# Reading the interface between a minibinder and a transcriptional regulator

The binder covers a mostly helical surface on its target, a transcriptional regulator, where exposed aromatic rings lie among charged side chains. The binder itself is a 66-residue minibinder with three helices.

Target sequence: MCVQSDIYTNKRNKKQKKRSKKKMKKETLKQLEIETKACKHYAERAREKAKEGNISAAIDLLDIAQTAKTCADRAHEELWKVTNGKLNDKEFKTFAEAETLNAAIQKAYQAIKAARK

Starting binder: QRIYRRFAGLPEEEIQLMIDNAQSALDRAIAAGDDSPERRAQIERDRARLEFYQGILRVAREERAQ

A model of the two together, with the target as the first chain:
């Protein structure tokens, strides 16, 4: 909160800040959606390769999935922060799906572990 | 309760996964051990998210028990 500014300057700063938050939310939501889909996709492929006995490919795919999860987690945390928890139904669906990524990774890890034995 | 009802139709297993992940995130934020204002704000946000999901689960169970 600055010491002094005229009303016009304050009004413009609030409008620009609001537009910036809206743009950041849209970009963060898109990033979250992309990384969530990638994580689930590669975790599923890792599970498939493990069941086929191709452990080397399964490990590589799981690593890609874990990288996507890291990116999704960052976008997920940022989205919650910038929205202060206020998401519409469509946005919340995307946000909530990211909460299932740990389970997807664990399923792929367990499939690899089982295949190595 | 009205806002929790919007999402209480999700499968209970899915809501539980959301709770488990939110609890893990909160635990990690607390375990980081710093006392900065930013860390405190993160903990408050993580706790609010966890409590929100717990409210959703409570309503989901109440509605399915009827």
């Amino acid at each position: 909160m600055c010491v002094q500014s005229d009303i016009y300057t304050n009004k413009r700063n609030k409008k620009q800040k609001k537009r910036s938050k809206k743009k950041m939310k849209k970009e963060t939501l898109k990033q979250l959606e992309i990384e969530t889909k990638a994580c689930k996709h590669y975790a599923e492929r890792a599970r498939e390769k493990a069941k086929e006995g191709n452990i080397s490919a399964a490990i590589d795919l799981l690593d890609i999935a874990q990288t996507a999860k890291t990116c999704a987690d960052r976008a997920h945390e940022e989205l919650w922060k910038v929205t202060n928890g206020k998401l519409n139904d469509k946005e919340f669906k995307t946000f909530a799906e990211a909460e299932t990524l740990n389970a997807a990774i664990q399923k792929a890890y367990q499939a690899i572990k089982a295949a190595r034995k | 309760q009205r806002i929790y009802r919007r999402f209480a139709g999700l499968p209970e297993e899915e809501i539980q996964l959301m709770i488990d992940n939110a609890q893990s995130a909160l635990d990690r934020a607390i375990a980081a051990g710093d006392d900065s204002p930013e860390r405190r704000a993160q903990i408050e946000r993580d706790r609010a998210r966890l409590e929100f999901y717990q409210g959703i689960l409570r309503v989901a169970r109440e509605e399915r028990a009827q």

Every structure and binding effect here comes from computation, not from measurement. Each mutant carries one mutation, made in the best design so far, called the incumbent, and is compared with it. Mutations always belong to the binder.

## The surface around the target's E99 and F92

Q: Does R49I, in helix 3, affect how the binder binds the target?

A: It seems to: predicted binding weakens sharply. The binder's R49 lies against the target's H76, W80 and F95 and forms a salt bridge with its E99. Isoleucine has neither the reach nor the charge for that job, and the mutant cannot be placed reliably. The starting design remains the incumbent.

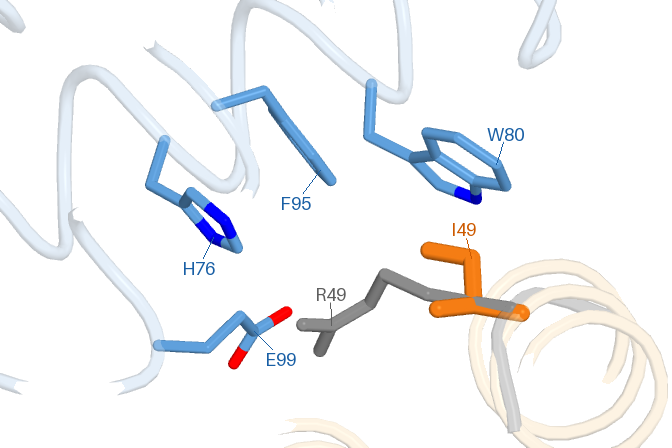
R49I overlaid on the earlier pose, with the old side chain gray, the new one orange, and the target's H76, W80, F95 and E99 blue. Throughout, dashed lines are the polar contacts of just the one model drawn; only those that persist from model to model count as bonds in the text.

Q: Can the N21H mutant, changed in helix 2, out-bind the incumbent?

A: No, it is predicted to fall short. The binder's N21 rests against the target's E99 and hydrogen-bonds to it. Histidine can also donate a hydrogen bond, but its larger ring may not suit the spacing, and the pose becomes uncertain.

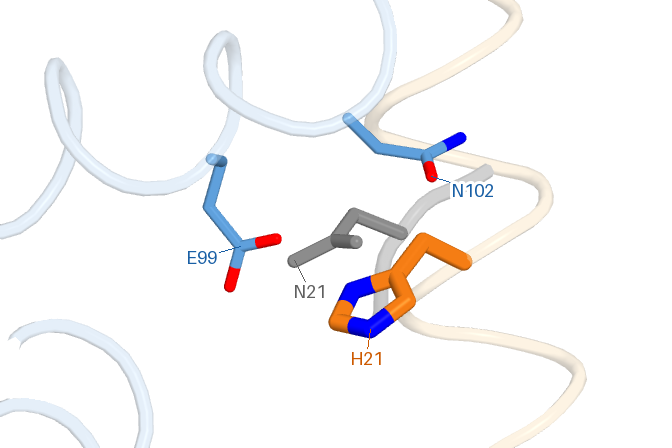
N21H beside the target's E99 and N102.

Q: Does R49A make this a better binder?

A: No, a much worse one in the prediction, with no dependable pose. Alanine is too small to crowd anything, so the likely cost is the loss of arginine's packing and salt bridge.

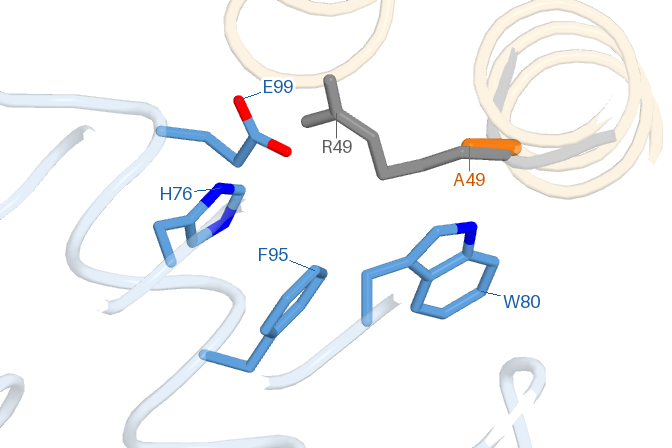
R49A overlaid on the earlier pose, near the target's H76, W80, F95 and E99.

Q: Would F7P, in helix 1, be preferred over the incumbent for engaging the target?

A: No, the incumbent is expected to bind better. The binder's F7 leans on the target's D89 and F92. Proline removes the aromatic ring and may disturb the helix, and no convincing pose emerges.

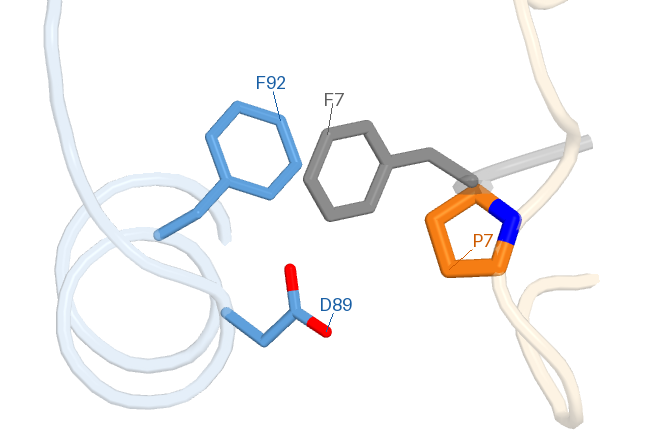
F7P overlaid on the earlier pose, near the target's D89 and F92.

Q: Does N21R leave binding better or worse than the incumbent's?

A: Far worse, as modelled. Arginine might seem a natural partner for the target's E99, yet the complex loses its defined arrangement. Asparagine already reaches that carboxylate, so a long side chain may overshoot it.

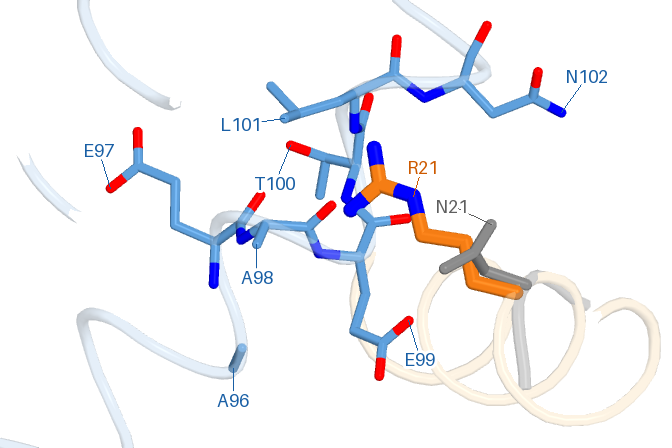
N21R overlaid on the earlier pose, along the target's A96 to N102, including E99.

Q: Does A22Q, in helix 2, bind the target more tightly than the incumbent does?

A: No, less tightly by prediction. The binder's A22 only grazes the target's E99, and the glutamine mutant has no trustworthy pose. So faint a contact does not explain the loss.

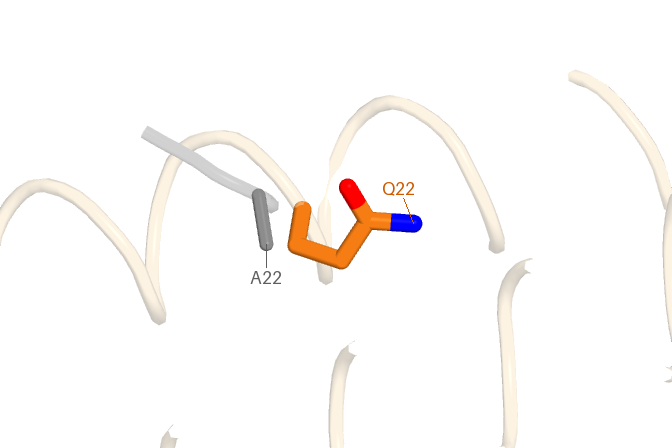
A22Q, with no target residue close enough to be drawn.

Q: Does N21F have any effect on binding?

A: It seems to: computed binding drops steeply, and the placement is unreliable. Phenylalanine cannot replace asparagine's hydrogen bond to the target's E99 and brings a nonpolar ring toward a charge. Histidine, arginine and phenylalanine are all larger than asparagine, which suggests that this position needs a compact donor.

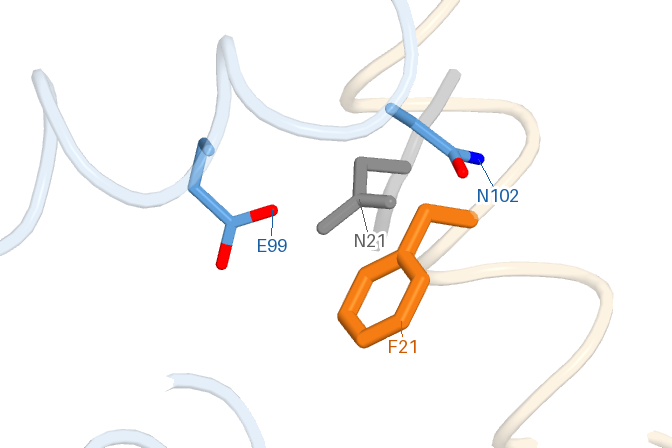
N21F beside the target's E99 and N102.

## The flanks and middle of the covered surface

Q: Can L17F, in helix 2, outdo the incumbent?

A: No, its predicted binding falls short. The binder's L17 sits against the target's small A103. A broad, rigid ring may fit there less easily than leucine does, though the mutant's pose is too uncertain to confirm it.

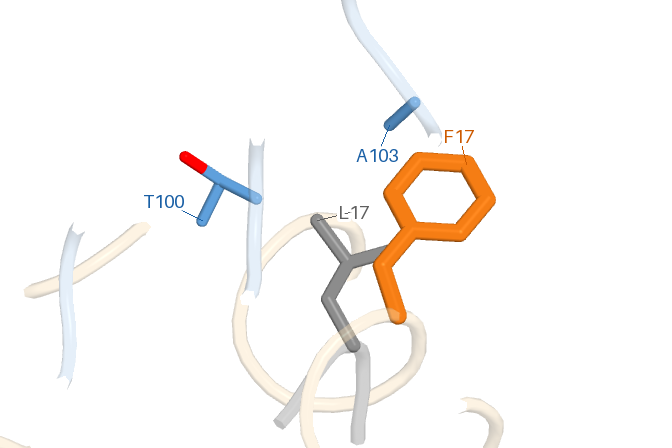
L17F near the target's T100 and A103.

Q: Does R45K, in helix 3, make for a better binder?

A: No, a far worse one is predicted, without a settled pose. The binder's R45 lies along the target's W80 and K81, despite sharing K81's charge, and makes a hydrogen bond to W80 that involves the backbone. Lysine keeps the charge, so what matters is probably arginine's flat guanidinium group, well suited to both packing and hydrogen bonding.

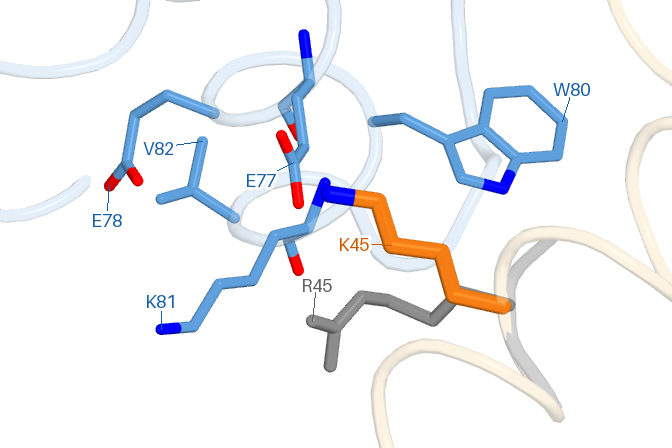
R45K overlaid on the earlier pose, near the target's E77, W80 and K81.

Q: Would F7L be chosen over the incumbent for engaging the target?

A: No, the incumbent's modelled binding is much better, and the mutant's position is unclear. Leucine is hydrophobic and comfortable in a helix, so the loss suggests that the contact with the target's D89 and F92 depends on an aromatic ring.

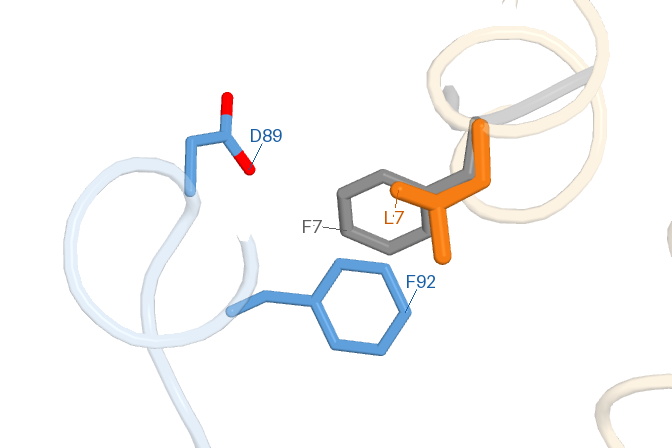
F7L overlaid on the earlier pose, near the target's D89 and F92.

Q: Is binding better or worse with R49Y?

A: Much worse, in the computed comparison. Tyrosine could in principle pack among the target's H76, W80 and F95, but it cannot form a salt bridge with E99. No reliable pose is found, so aromatic bulk appears to be a poor substitute.

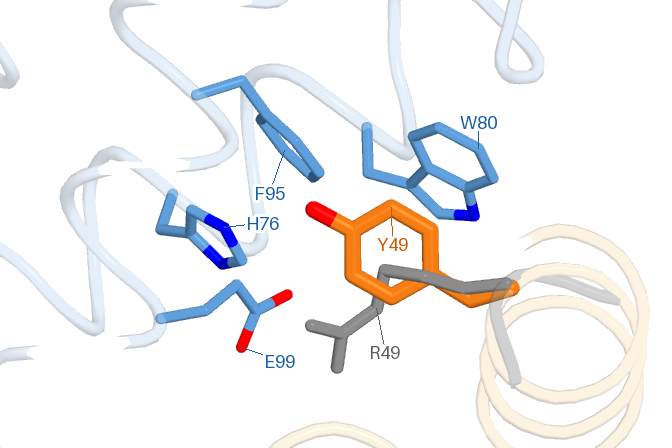
R49Y overlaid on the earlier pose, near the target's H76, W80, F95 and E99.

Q: Does I56R, in helix 3, give a tighter binder than the incumbent?

A: No, a far looser one is expected, with an ill-defined pose. The binder's I56 just brushes the target's F92, which hardly accounts for such a drop. A charge may be unwelcome near that ring, or isoleucine may support the binder's own fold.

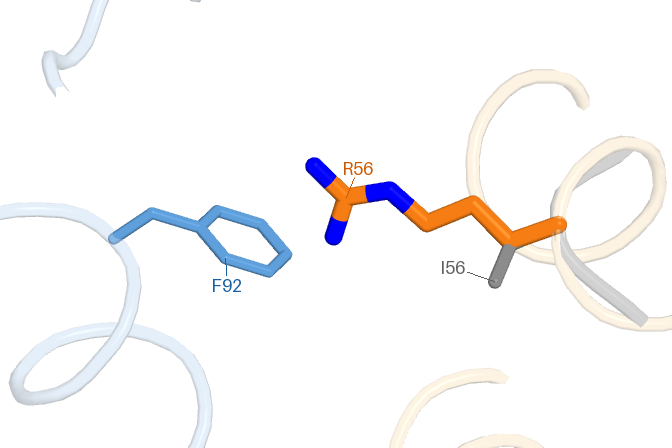
I56R overlaid on the earlier pose, near the target's F92.

## The target's loop and the helices on either side

Q: Does I3R, in helix 1, change how the binder binds?

A: It seems to: predicted binding improves greatly. The binder's I3 has no lasting contact with the target, whereas R3 hydrogen-bonds to the backbone of the target's G85. Arginine's length and donor groups plausibly suit an exposed loop backbone. Elsewhere, the binder's L17 trades its contact with the target's A103 for one with T100. This mutant becomes the incumbent, so I3R is carried forward.

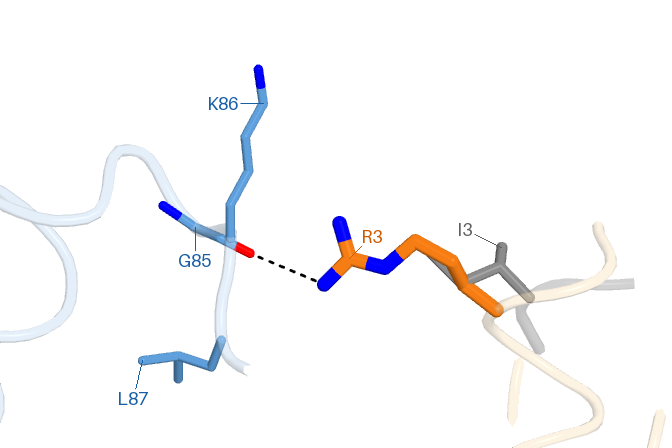
I3R beside the target's G85, K86 and L87.

Q: Can R49H out-bind this new incumbent?

A: No, it falls far short in the prediction, and its pose is doubtful. Histidine is shorter than arginine and mostly uncharged at neutral pH, so it probably cannot both pack against the target's rings and pair with its E99.

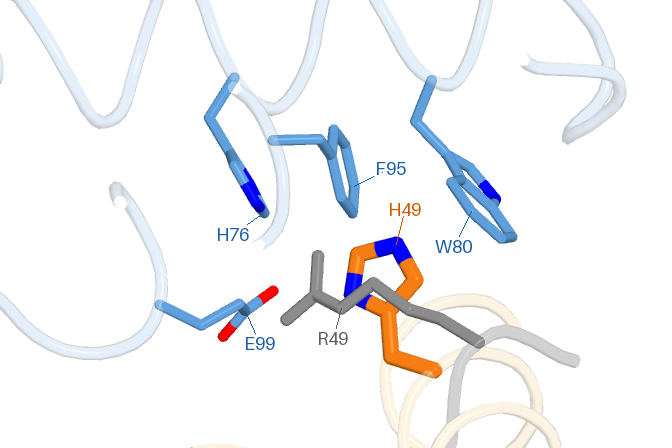
R49H near the target's H76, W80, F95 and E99.

Q: Does R45E make the incumbent a better binder?

A: No, a much worse one, as computed. Reversing the charge might be expected to turn repulsion from the target's K81 into attraction, but the mutant finds no clear placement. Since lysine also loses, arginine's packing and hydrogen bond at the target's W80 seem to outweigh the nearby like charge.

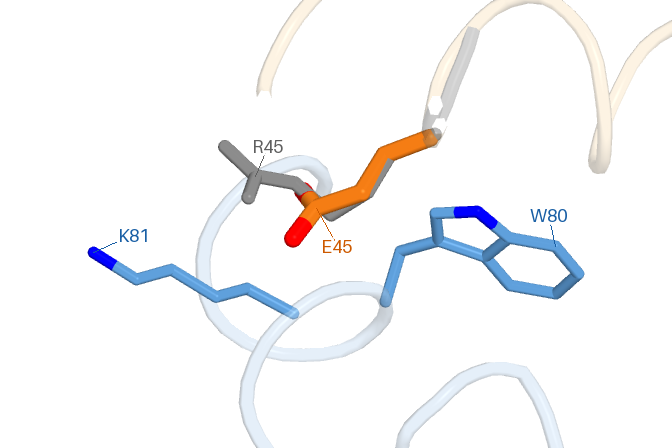
R45E overlaid on the earlier pose, near the target's W80 and K81.

Q: Would M18Q, in helix 2, be preferred for engaging the target?

A: No, the incumbent is predicted to bind far better. The binder's M18 nestles against the target's F92, A96 and E99. Glutamine is similar in size but polar, and covering its amide in this largely nonpolar spot is probably costly. The mutant's pose is unresolved.

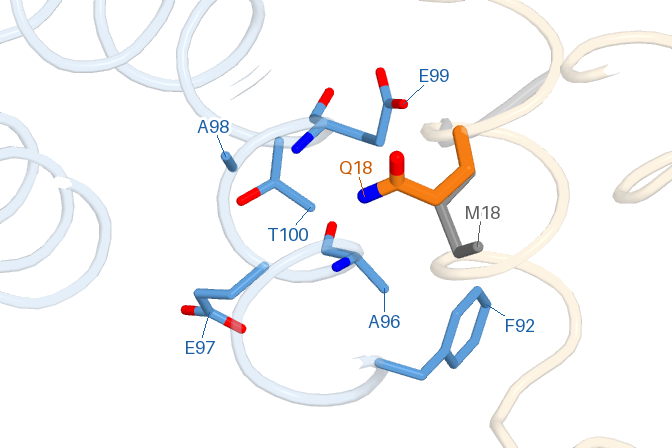
M18Q overlaid on the earlier pose, near the target's F92, A96 and E99.

Q: Does F7Y leave binding better or worse than the incumbent's?

A: Better, by prediction. The binder's Y7 keeps the ring contact with the target's F92 and now hydrogen-bonds to its D89, which phenylalanine only rests against. Unlike proline and leucine, tyrosine preserves the aromatic ring, and its hydroxyl suits a neighboring carboxylate. The incumbent now carries I3R and F7Y.

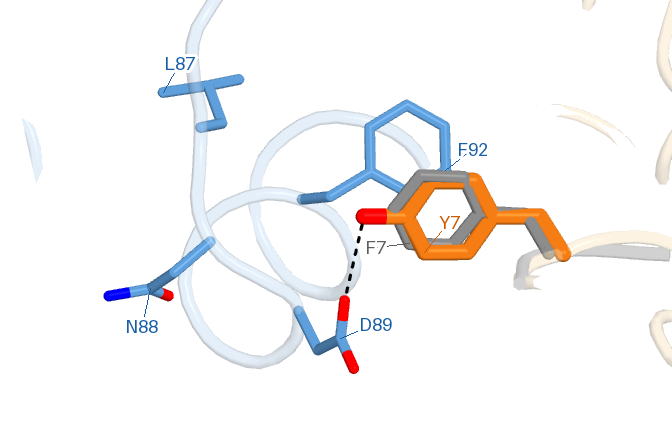
F7Y beside the target's L87, N88, D89 and F92.

Q: Does the R49E mutant hold the target more tightly than the incumbent does?

A: No, much less tightly as modelled, and with no credible pose. Glutamate replaces the salt bridge partner of the target's E99 with a like charge. Every replacement tried here loses heavily, pointing to arginine's combination of length, flat tip and positive charge.

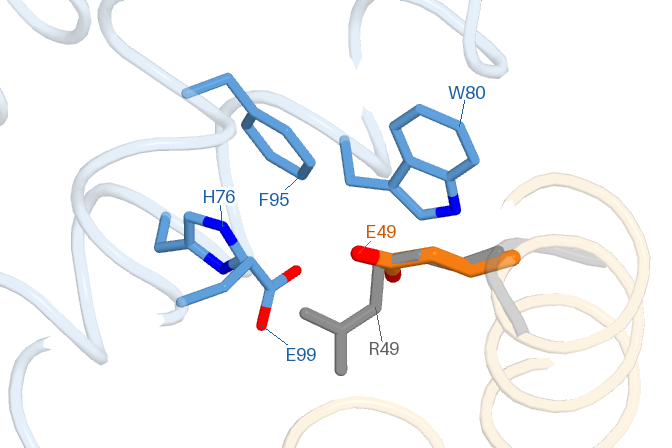
R49E overlaid on the earlier pose, near the target's H76, W80, F95 and E99.

Q: Does E14K, in helix 2, affect binding?

A: It seems to: predicted binding improves. The binder's E14 makes no consistent target contact, while K14 forms a salt bridge with the target's E97 and lies against its T100. The reversal probably helps by presenting a positive charge to an acidic stretch of helix. The binder's L10, in a loop, also gains contact with the target's F92. E14K is carried forward.

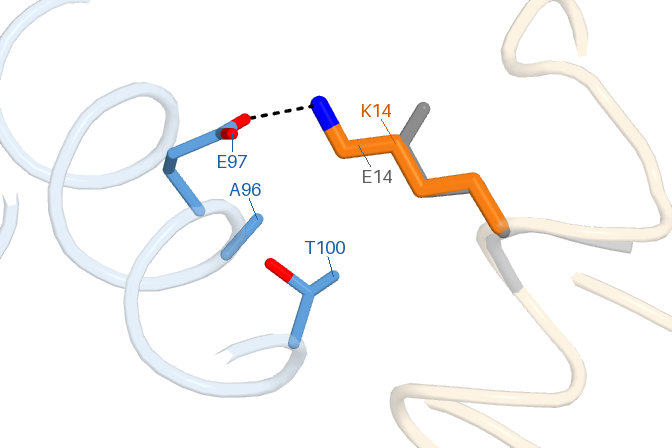
E14K beside the target's A96, E97 and T100.

## The whole interface

The best design overall combines I3R, F7Y and E14K. Its interface is modelled with confidence, and it is predicted to bind far better than the starting design.

Final binder: QRRYRRYAGLPEEKIQLMIDNAQSALDRAIAAGDDSPERRAQIERDRARLEFYQGILRVAREERAQ

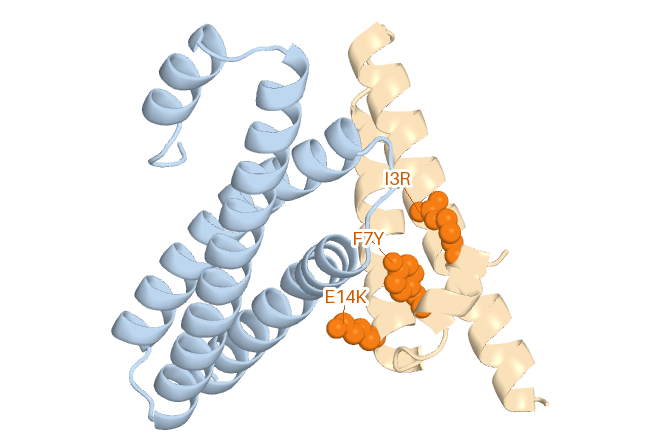
The final complex, with the target pale blue, the binder pale orange, and the side chains changed from the start as orange spheres.

The predictions favor keeping arginine at binder positions 45 and 49, both against the target's W80, with R49 also pairing with the target's E99. They favor compact, polar N21 beside that same glutamate, nonpolar M18 near the target's A96, and leucine over phenylalanine at binder position 17. The binder's R6, F52 and Y53 also contact the target, but are untested.

Around this core, the predictions favor polar groups matched to specific target partners: arginine at binder position 3 for the G85 backbone, tyrosine at 7 for D89 and F92, and lysine at 14 for E97. They disfavor losing the ring at 7, enlarging 21, or putting glutamine at 18 or 22 or arginine at 56. They also warn against choosing by charge alone, since N21R and R45E each offer an opposite charge to a target neighbor and both are expected to bind far worse.